# Mutating a nanobody against a Burkholderiales ABM domain-containing protein

Target: MNITRINTFVAKDGMEKSLREFLVSIVPLVEQSQGCASCQLLQNQHKPNEFILIEAWDSVSAHKASLKNIPPEKFSVVAPMLANPPTGSYYAAQI

Starting nanobody binder, numbered sequentially: QVQLVESGGGLVQAGDSLRLSCAASGRTSGVAIMAWFRQAPGKEREFVAAILLKSGITYYADSVRGRFTISKDNAKNTVNLRMNSLKSEDTAIYYCAAAPLYGLFMIPEPEAYDYWGQGTQVTVSS

A model of the two together, with the target as the first chain:
Amino acid sequence: MNITRINTFVAKDGMEKSLREFLVSIVPLVEQSQGCASCQLLQNQHKPNEFILIEAWDSVSAHKASLKNIPPEKFSVVAPMLANPPTGSYYAAQI
Amino acid sequence: QVQLVESGGGLVQAGDSLRLSCAASGRTSGVAIMAWFRQAPGKEREFVAAILLKSGITYYADSVRGRFTISKDNAKNTVNLRMNSLKSEDTAIYYCAAAPLYGLFMIPEPEAYDYWGQGTQVTVSS
């Protein structure tokens, strides 16, 4: 069963470039994870502090397991950049 | 392997304050995030607040920002939720939850949390 994960990340004012660089650095780690078919990083054109990762996964479990592949220090580095907790949901394709 | 026990719930009037506590015990070395969720009757469990235990960084749901404060007491291995200016819509069972650091990308999502307390009732009357 294929599932789409969409995560939203919002940078604190002045941290947009730092958050972008962080998210760029984790895209290959996500793409290499077992069960990942694709990962796309997007930035809102009108809200430059807002970013989305759109990811295609074999399952919810595959996405959750992939988070363990991110080096723990990356989570420590990104946490102070965030204005709000990252939000997200799982979506099933309807067509 | 990790036990979470909430305390401090009760019946109060709108505008009052309450302090909830969550004590963590057992094999807590892998716990990096502690959070409060709440569930009102007929509603889904919703995120309230979280704290990263090492750095002290905090996050809040928009509905409680400015009214609620999450904090930690490292000496007692506890996390507290101070709730000020309580409203009737804050009436819920409040749950303490714990997750490892890789839960950071899923902090508002209950699925990120491996350990849960039994819950404590908070009732706000008008």
């Amino acid at each position: 069963m294929n599932i789409t994960r969409i995560n939203t990340f919002v940078a604190k004012d002045g941290m947009e470039k730092s958050l972008r660089e962080f998210l760029v650095s984790i895209v290959p780690l996500v793409e290499q994870s077992q069960g990942c078919a694709s990962c796309q990083l997007l930035q809102n054109q009108h809200k430059p502090n807002e970013f989305i990762l759109i990811e295609a996964w074999d399952s919810v479990s595959a996405h959750k397991a992939s988070l363990k592949n991110i080096p723990p220090e990356k989570f420590s580095v990104v946490a102070p950049m965030l204005a709000n907790p990252p939000t997200g949901s799982y979506y099933a394709a309807q067509i | 392997q990790v036990q979470l026990v909430e305390s401090g719930g009760g019946l109060v009037q709108a505008g009052d304050s309450l302090r909830l506590s969550c004590a963590a015990s057992g094999r807590t070395s892998g716990v990096a995030i502690m959070a409060w969720f709440r569930q009102a009757p007929g509603k889904e469990r919703e995120f309230v607040a979280a704290i990263l235990l090492k750095s002290g960084i905090t996050y809040y749901a928009d509905s409680v920002r400015g009214r609620f404060t999450i904090s930690k007491d490292n000496a007692k291995n506890t996390v507290n939720l101070r709730m000020n200016s309580l409203k009737s819509e804050d009436t819920a069972i409040y749950y303490c939850a714990a997750a490892p650091l890789y839960g950071l990308f899923m902090i508002p999502e209950p699925e990120a949390y491996d350990y849960w307390g039994q819950g404590t009732q908070v009732t706000v009357s008008s």

All structures and effects here are computed predictions, not measurements.

## Leu104→Ile

Is Leu104→Ile predicted to impair binding to the target? Yes, it is. In the binder's CDR3 loop, leucine rests against the target's helical Phe75 and Ala79. Isoleucine keeps both and adds Val78, so the contacts do not explain the setback. Leucine stays.

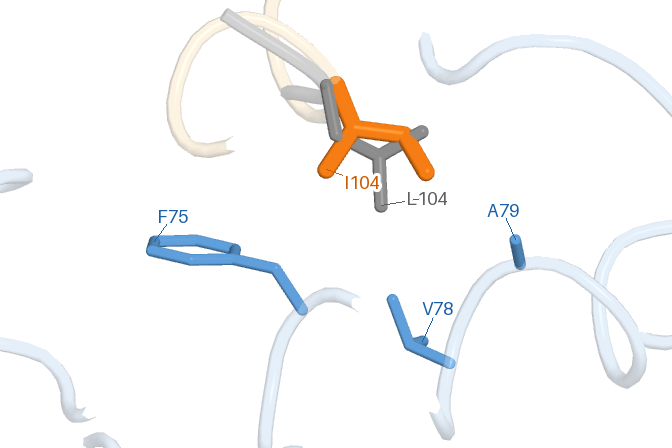
Leu104→Ile beside target Phe75, Val78 and Ala79, with the old side chain gray, the new one orange and target residues blue. The close-ups each come from a single predicted structure, whose polar contacts are dashed; the text counts only contacts that most of the models share.

## Met106→Leu

Does Met106→Leu leave the target bound more firmly than the running best does? No, less firmly, the prediction says. This CDR3 methionine touches target Leu67 and Tyr90, but leucine reaches only Leu67. Backbone hydrogen bonds from binder Phe105 to target Asn7 and binder Glu111 to target Lys64 also vanish. Methionine stays, its flexible, unbranched chain probably fitting better.

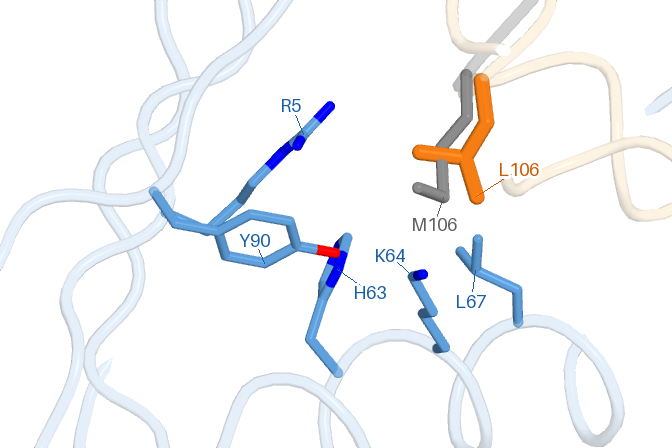
Met106→Leu with target His63, Lys64, Leu67 and Tyr90.

## Glu109→Arg

Does Glu109→Arg damage the modelled interface? Yes, binding likely suffers badly. The CDR3 glutamate forms a salt bridge with Arg5 on a target strand. With arginine, the binder cannot be placed reliably, plausibly because attraction has become repulsion. Glutamate stays.

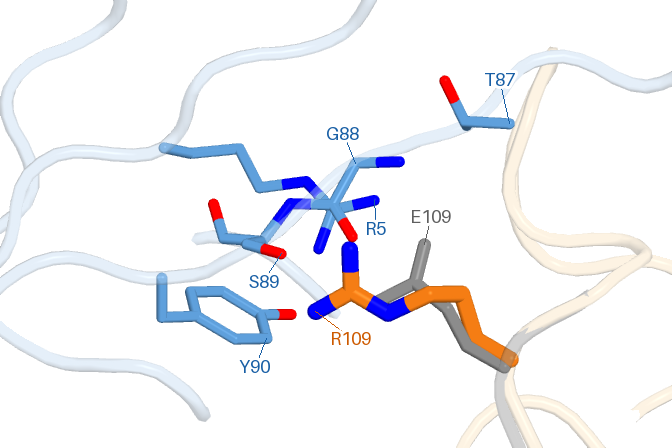
Glu109→Arg laid onto the earlier design's pose, near target Arg5, Gly88 and Tyr90.

## Tyr59→Trp

Is Tyr59→Trp harmful or helpful? Helpful, according to the prediction. In CDR2, tyrosine hydrogen-bonds to the backbone of target Ala79 and lies against Asn84 and Pro85. Tryptophan gives up that bond but extends the packing to Leu82. Its broader ring seems to suit this target loop, even though binder Glu111 loses its hydrogen bond. Trp59 joins the running best.

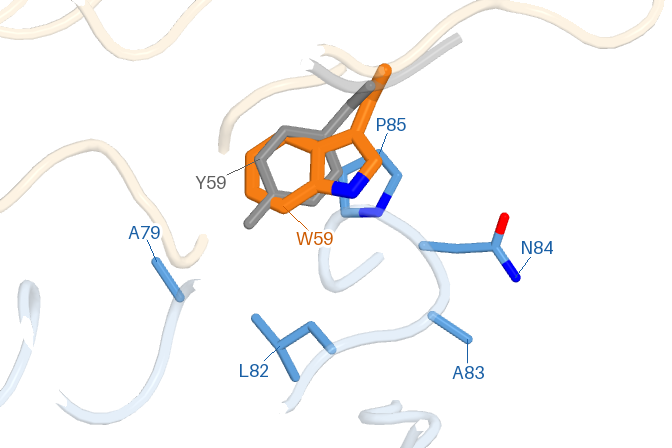
Tyr59→Trp with target Ala79, Leu82, Asn84 and Pro85.

## Leu101→Ile

Is Leu101→Ile harmful or helpful to the modelled complex? Helpful. Leucine at this CDR3 position touches target Phe75, while isoleucine also meets Pro72, and binder Glu111 regains its bond to target Lys64. Branching nearer the backbone may fit this nonpolar helix surface better. Ile101 is carried forward.

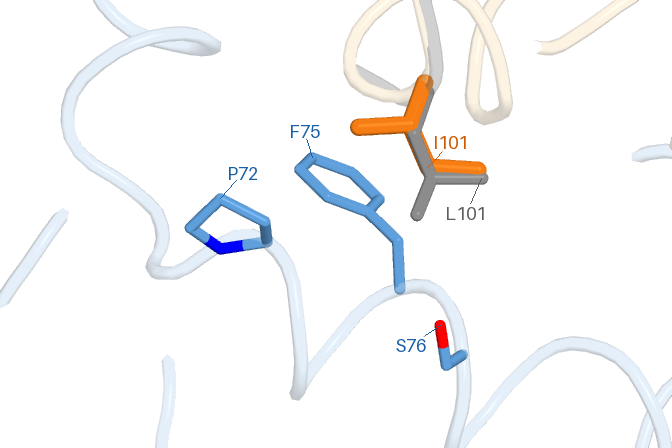
Leu101→Ile with target Pro72, Phe75 and Ser76.

## Ile57→Val/Tyr102→Arg

Relative to the running best, would Ile57→Val/Tyr102→Arg be expected to raise or lower binding? Lower it, most likely by a lot. In CDR2, the shorter valine leaves target Ala79 and Pro80 for Pro85. In CDR3, arginine keeps tyrosine's contacts with target Lys68 and Phe75 but loses Leu67. Binder Phe105 gains a backbone hydrogen bond to target Arg5, while binder Trp59 slips off Leu82. Lost nonpolar packing or a positive charge beside Lys68 could be responsible, and neither mutation can be singled out. Both are dropped.

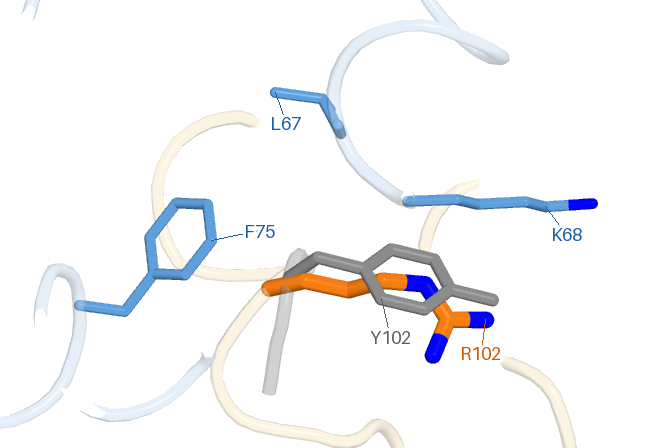
Tyr102→Arg with target Leu67, Lys68 and Phe75.

## Glu111→Asp

Is Glu111→Asp predicted to impair binding? No, binding is left about intact. The CDR3 glutamate has a backbone hydrogen bond to target Lys64, whereas aspartate only grazes that residue, suggesting the bond contributes little. Glutamate stays.

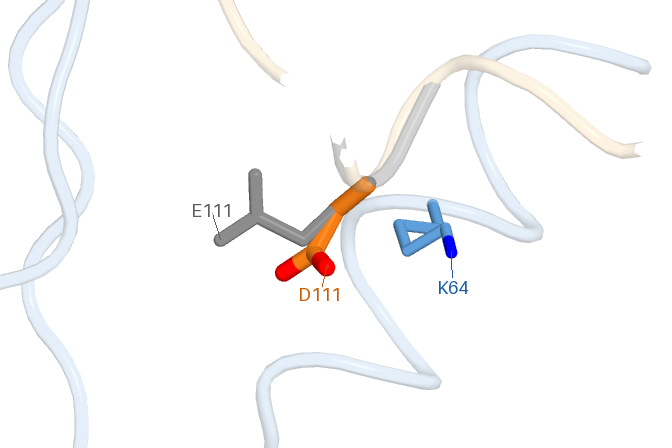
Glu111→Asp beside target Lys64.

## Gly103→Arg/Pro108→Val

Does Gly103→Arg/Pro108→Val leave the target bound more firmly than the running best does? Yes, more firmly in the prediction. Both positions lie in CDR3. Valine keeps proline's contact with target Pro85 and adds Thr87 on the adjoining strand. Arginine replaces a glycine that has no stable contact and sits near target Lys64, a like-charge pairing that hardly explains a gain. Binder Phe105 adds a backbone hydrogen bond to target Arg5, and binder Met106 reaches His63. The loop may be better seated, but the credit cannot be divided. Both mutations are kept.

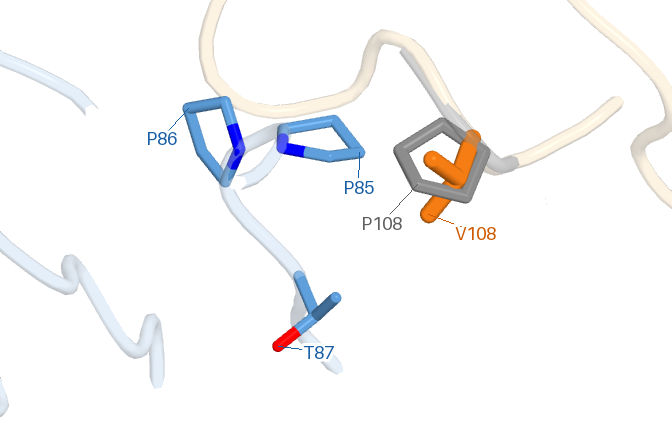
Pro108→Val with target Pro85, Pro86 and Thr87.

## Leu104→Ile/Met106→Trp

Does Leu104→Ile/Met106→Trp damage the modelled interface? Yes, binding likely suffers severely. Isoleucine still touches target Phe75, and tryptophan retains His63, Lys64 and Leu67 but loses Tyr90. Binder Phe105 loses its bond to target Arg5, and binder Val108 leaves Thr87. The bulky ring may displace the loop, although Ile104 is already unfavorable alone in the starting design. Neither is kept.

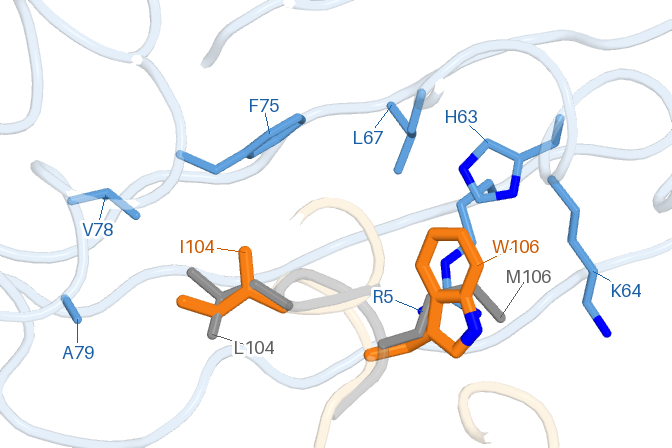
Leu104→Ile/Met106→Trp with target His63, Lys64, Leu67 and Phe75.

## Glu111→Asp with Arg103 and Val108 present

Is Glu111→Asp harmful or helpful in this background? Neither, going by the prediction. Aspartate now keeps the backbone hydrogen bond to target Lys64 and adds packing and a salt bridge with it. Such a pairing may gain little over contact with water. Glutamate again stays.

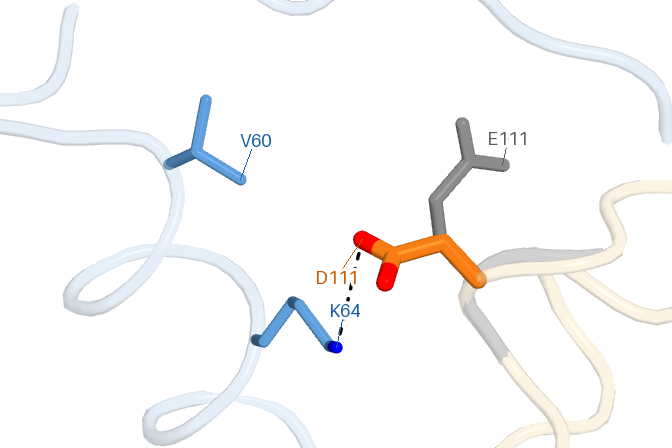
Glu111→Asp with target Val60 and Lys64.

## Leu52→Phe/Glu109→Asp

Is Leu52→Phe/Glu109→Asp harmful or helpful to the modelled complex? Harmful. In CDR2, phenylalanine settles against target Ala79, which leucine only brushes. Aspartate preserves the salt bridge to target Arg5 but loses Gly88, and binder Phe105 loses its bond to Arg5. The shorter acid may pull the loop out of place, though the phenylalanine could equally be at fault. Both are dropped.

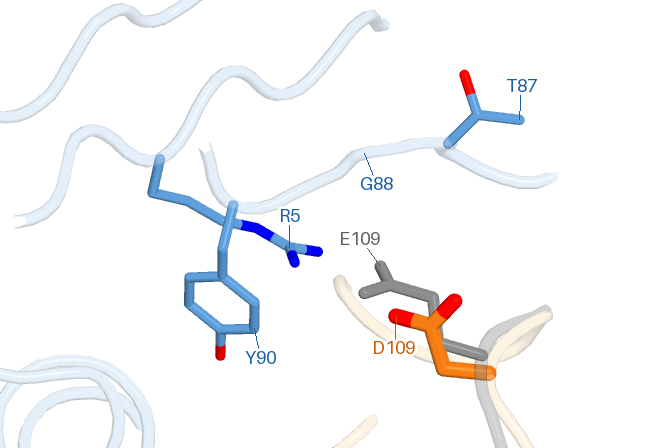
Glu109→Asp with target Arg5, Thr87, Gly88 and Tyr90.

## Leu104→Tyr

Relative to the running best, would Leu104→Tyr be expected to raise or lower binding? Lower it, most likely. Leucine touches target Phe75, and tyrosine spreads further, onto Val78, Ala79, Leu82 and Pro86. However, binder Trp59 loses Leu82 and binder Phe105 loses its bond to target Arg5. Since isoleucine also fares worse, shape probably matters more here than coverage. Leucine stays.

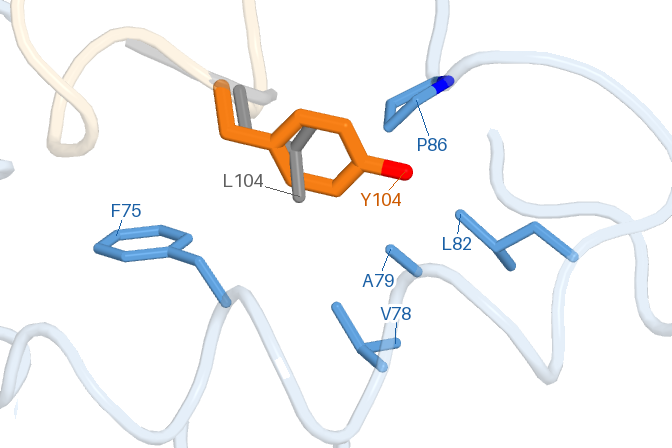
Leu104→Tyr with target Phe75, Val78, Ala79, Leu82 and Pro86.

## Val108→Ile

Is Val108→Ile predicted to impair binding? No, binding holds about level. Both branched side chains lie against target Pro85 and Thr87, so the extra carbon apparently fits without adding anything useful. Valine stays.

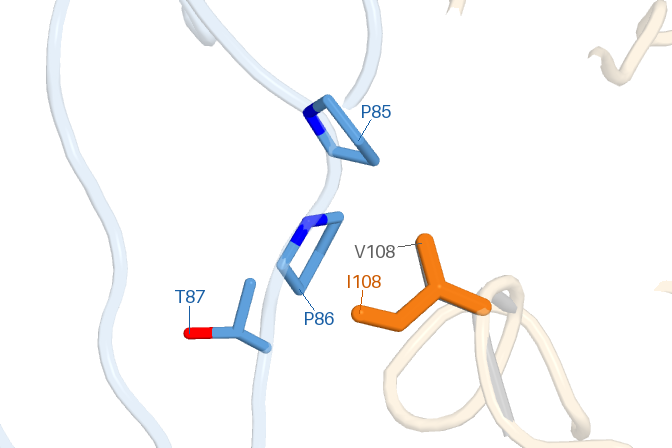
Val108→Ile with target Pro85, Pro86 and Thr87.

## Tyr102→Leu

Does Tyr102→Leu leave the target bound more firmly than the running best does? No, about as firmly, by the prediction. Leucine covers target Leu67, Lys68 and Phe75 as tyrosine does, suggesting that an aromatic ring is optional. Tyrosine stays.

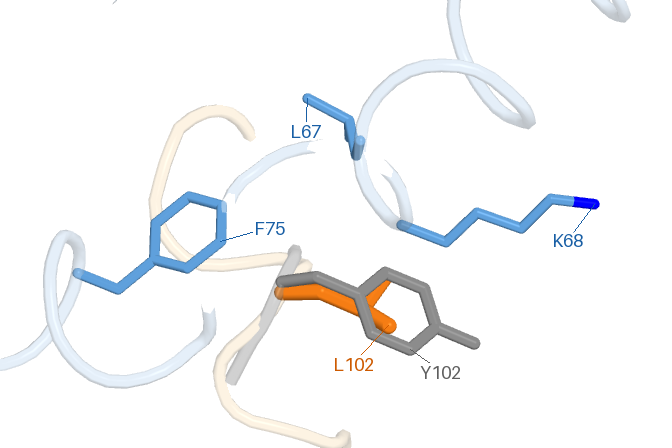
Tyr102→Leu with target Leu67, Lys68 and Phe75.

## Tyr102→Phe

Does Tyr102→Phe damage the modelled interface? No, binding likely holds. Removing the hydroxyl preserves the contacts with target Leu67, Lys68 and Phe75, so nonpolar bulk seems to be what counts. The running best is unchanged.

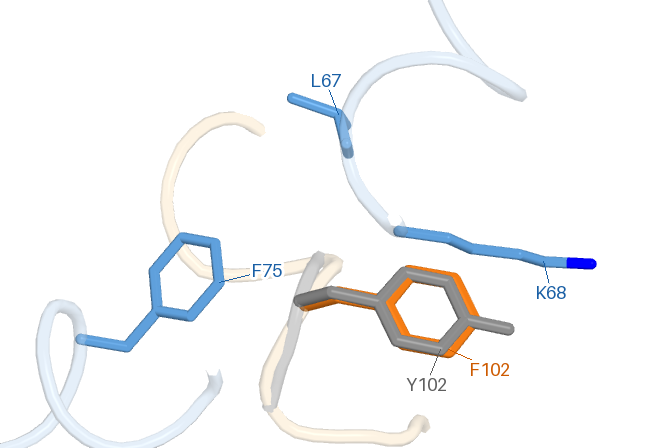
Tyr102→Phe with target Leu67, Lys68 and Phe75.

## Arg103→Pro

Is Arg103→Pro harmful or helpful? Very harmful, according to the prediction. Proline removes the like charge near target Lys64 but makes only glancing contact with Leu67 and Phe75. Binder Ile101 moves from target Pro72 and Phe75 to Leu67, and binder Ile57 loses Pro80. Proline's ring probably forbids a backbone shape that glycine and arginine allow. Arginine stays.

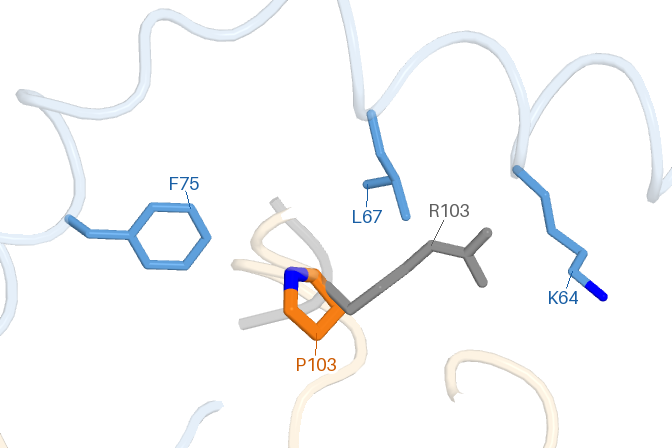
Arg103→Pro with target Lys64, Leu67 and Phe75.

## The resulting design

The overall best carries Tyr59→Trp/Leu101→Ile/Gly103→Arg/Pro108→Val. It is predicted to bind far better than the starting nanobody, with a confidently modelled interface.

Its sequence: QVQLVESGGGLVQAGDSLRLSCAASGRTSGVAIMAWFRQAPGKEREFVAAILLKSGITWYADSVRGRFTISKDNAKNTVNLRMNSLKSEDTAIYYCAAAPIYRLFMIVEPEAYDYWGQGTQVTVSS

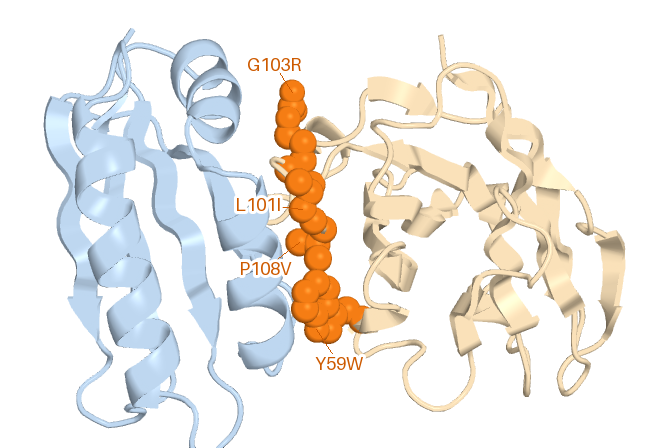
The whole final complex, with the target pale blue, the binder pale orange and the side chains that differ from the start as orange spheres.

## What this target wants

The predictions favor nonpolar CDR3 side chains around target Phe75: isoleucine at binder position 101, tyrosine, phenylalanine or leucine at 102, and leucine at 104. Binder Phe105, never mutated, contacts target Phe9, Phe22 and Phe75 while its backbone bonds to Arg5 and Asn7. Methionine at 106 is favored, reaching from target Leu67 to Tyr90.

Along target Ala79 to Thr87, the predictions favor binder Trp59, with Ile57 and Ile107 retained and valine or isoleucine at 108. Glutamate at binder position 109 supplies the charge partner for target Arg5, while either acid serves at 111.

They disfavor a positive charge at binder position 109, proline at 103, isoleucine or tyrosine at 104, and replacements for Met106 that lose target Tyr90. Added contacts alone are a poor guide, especially when neighboring binder residues lose theirs.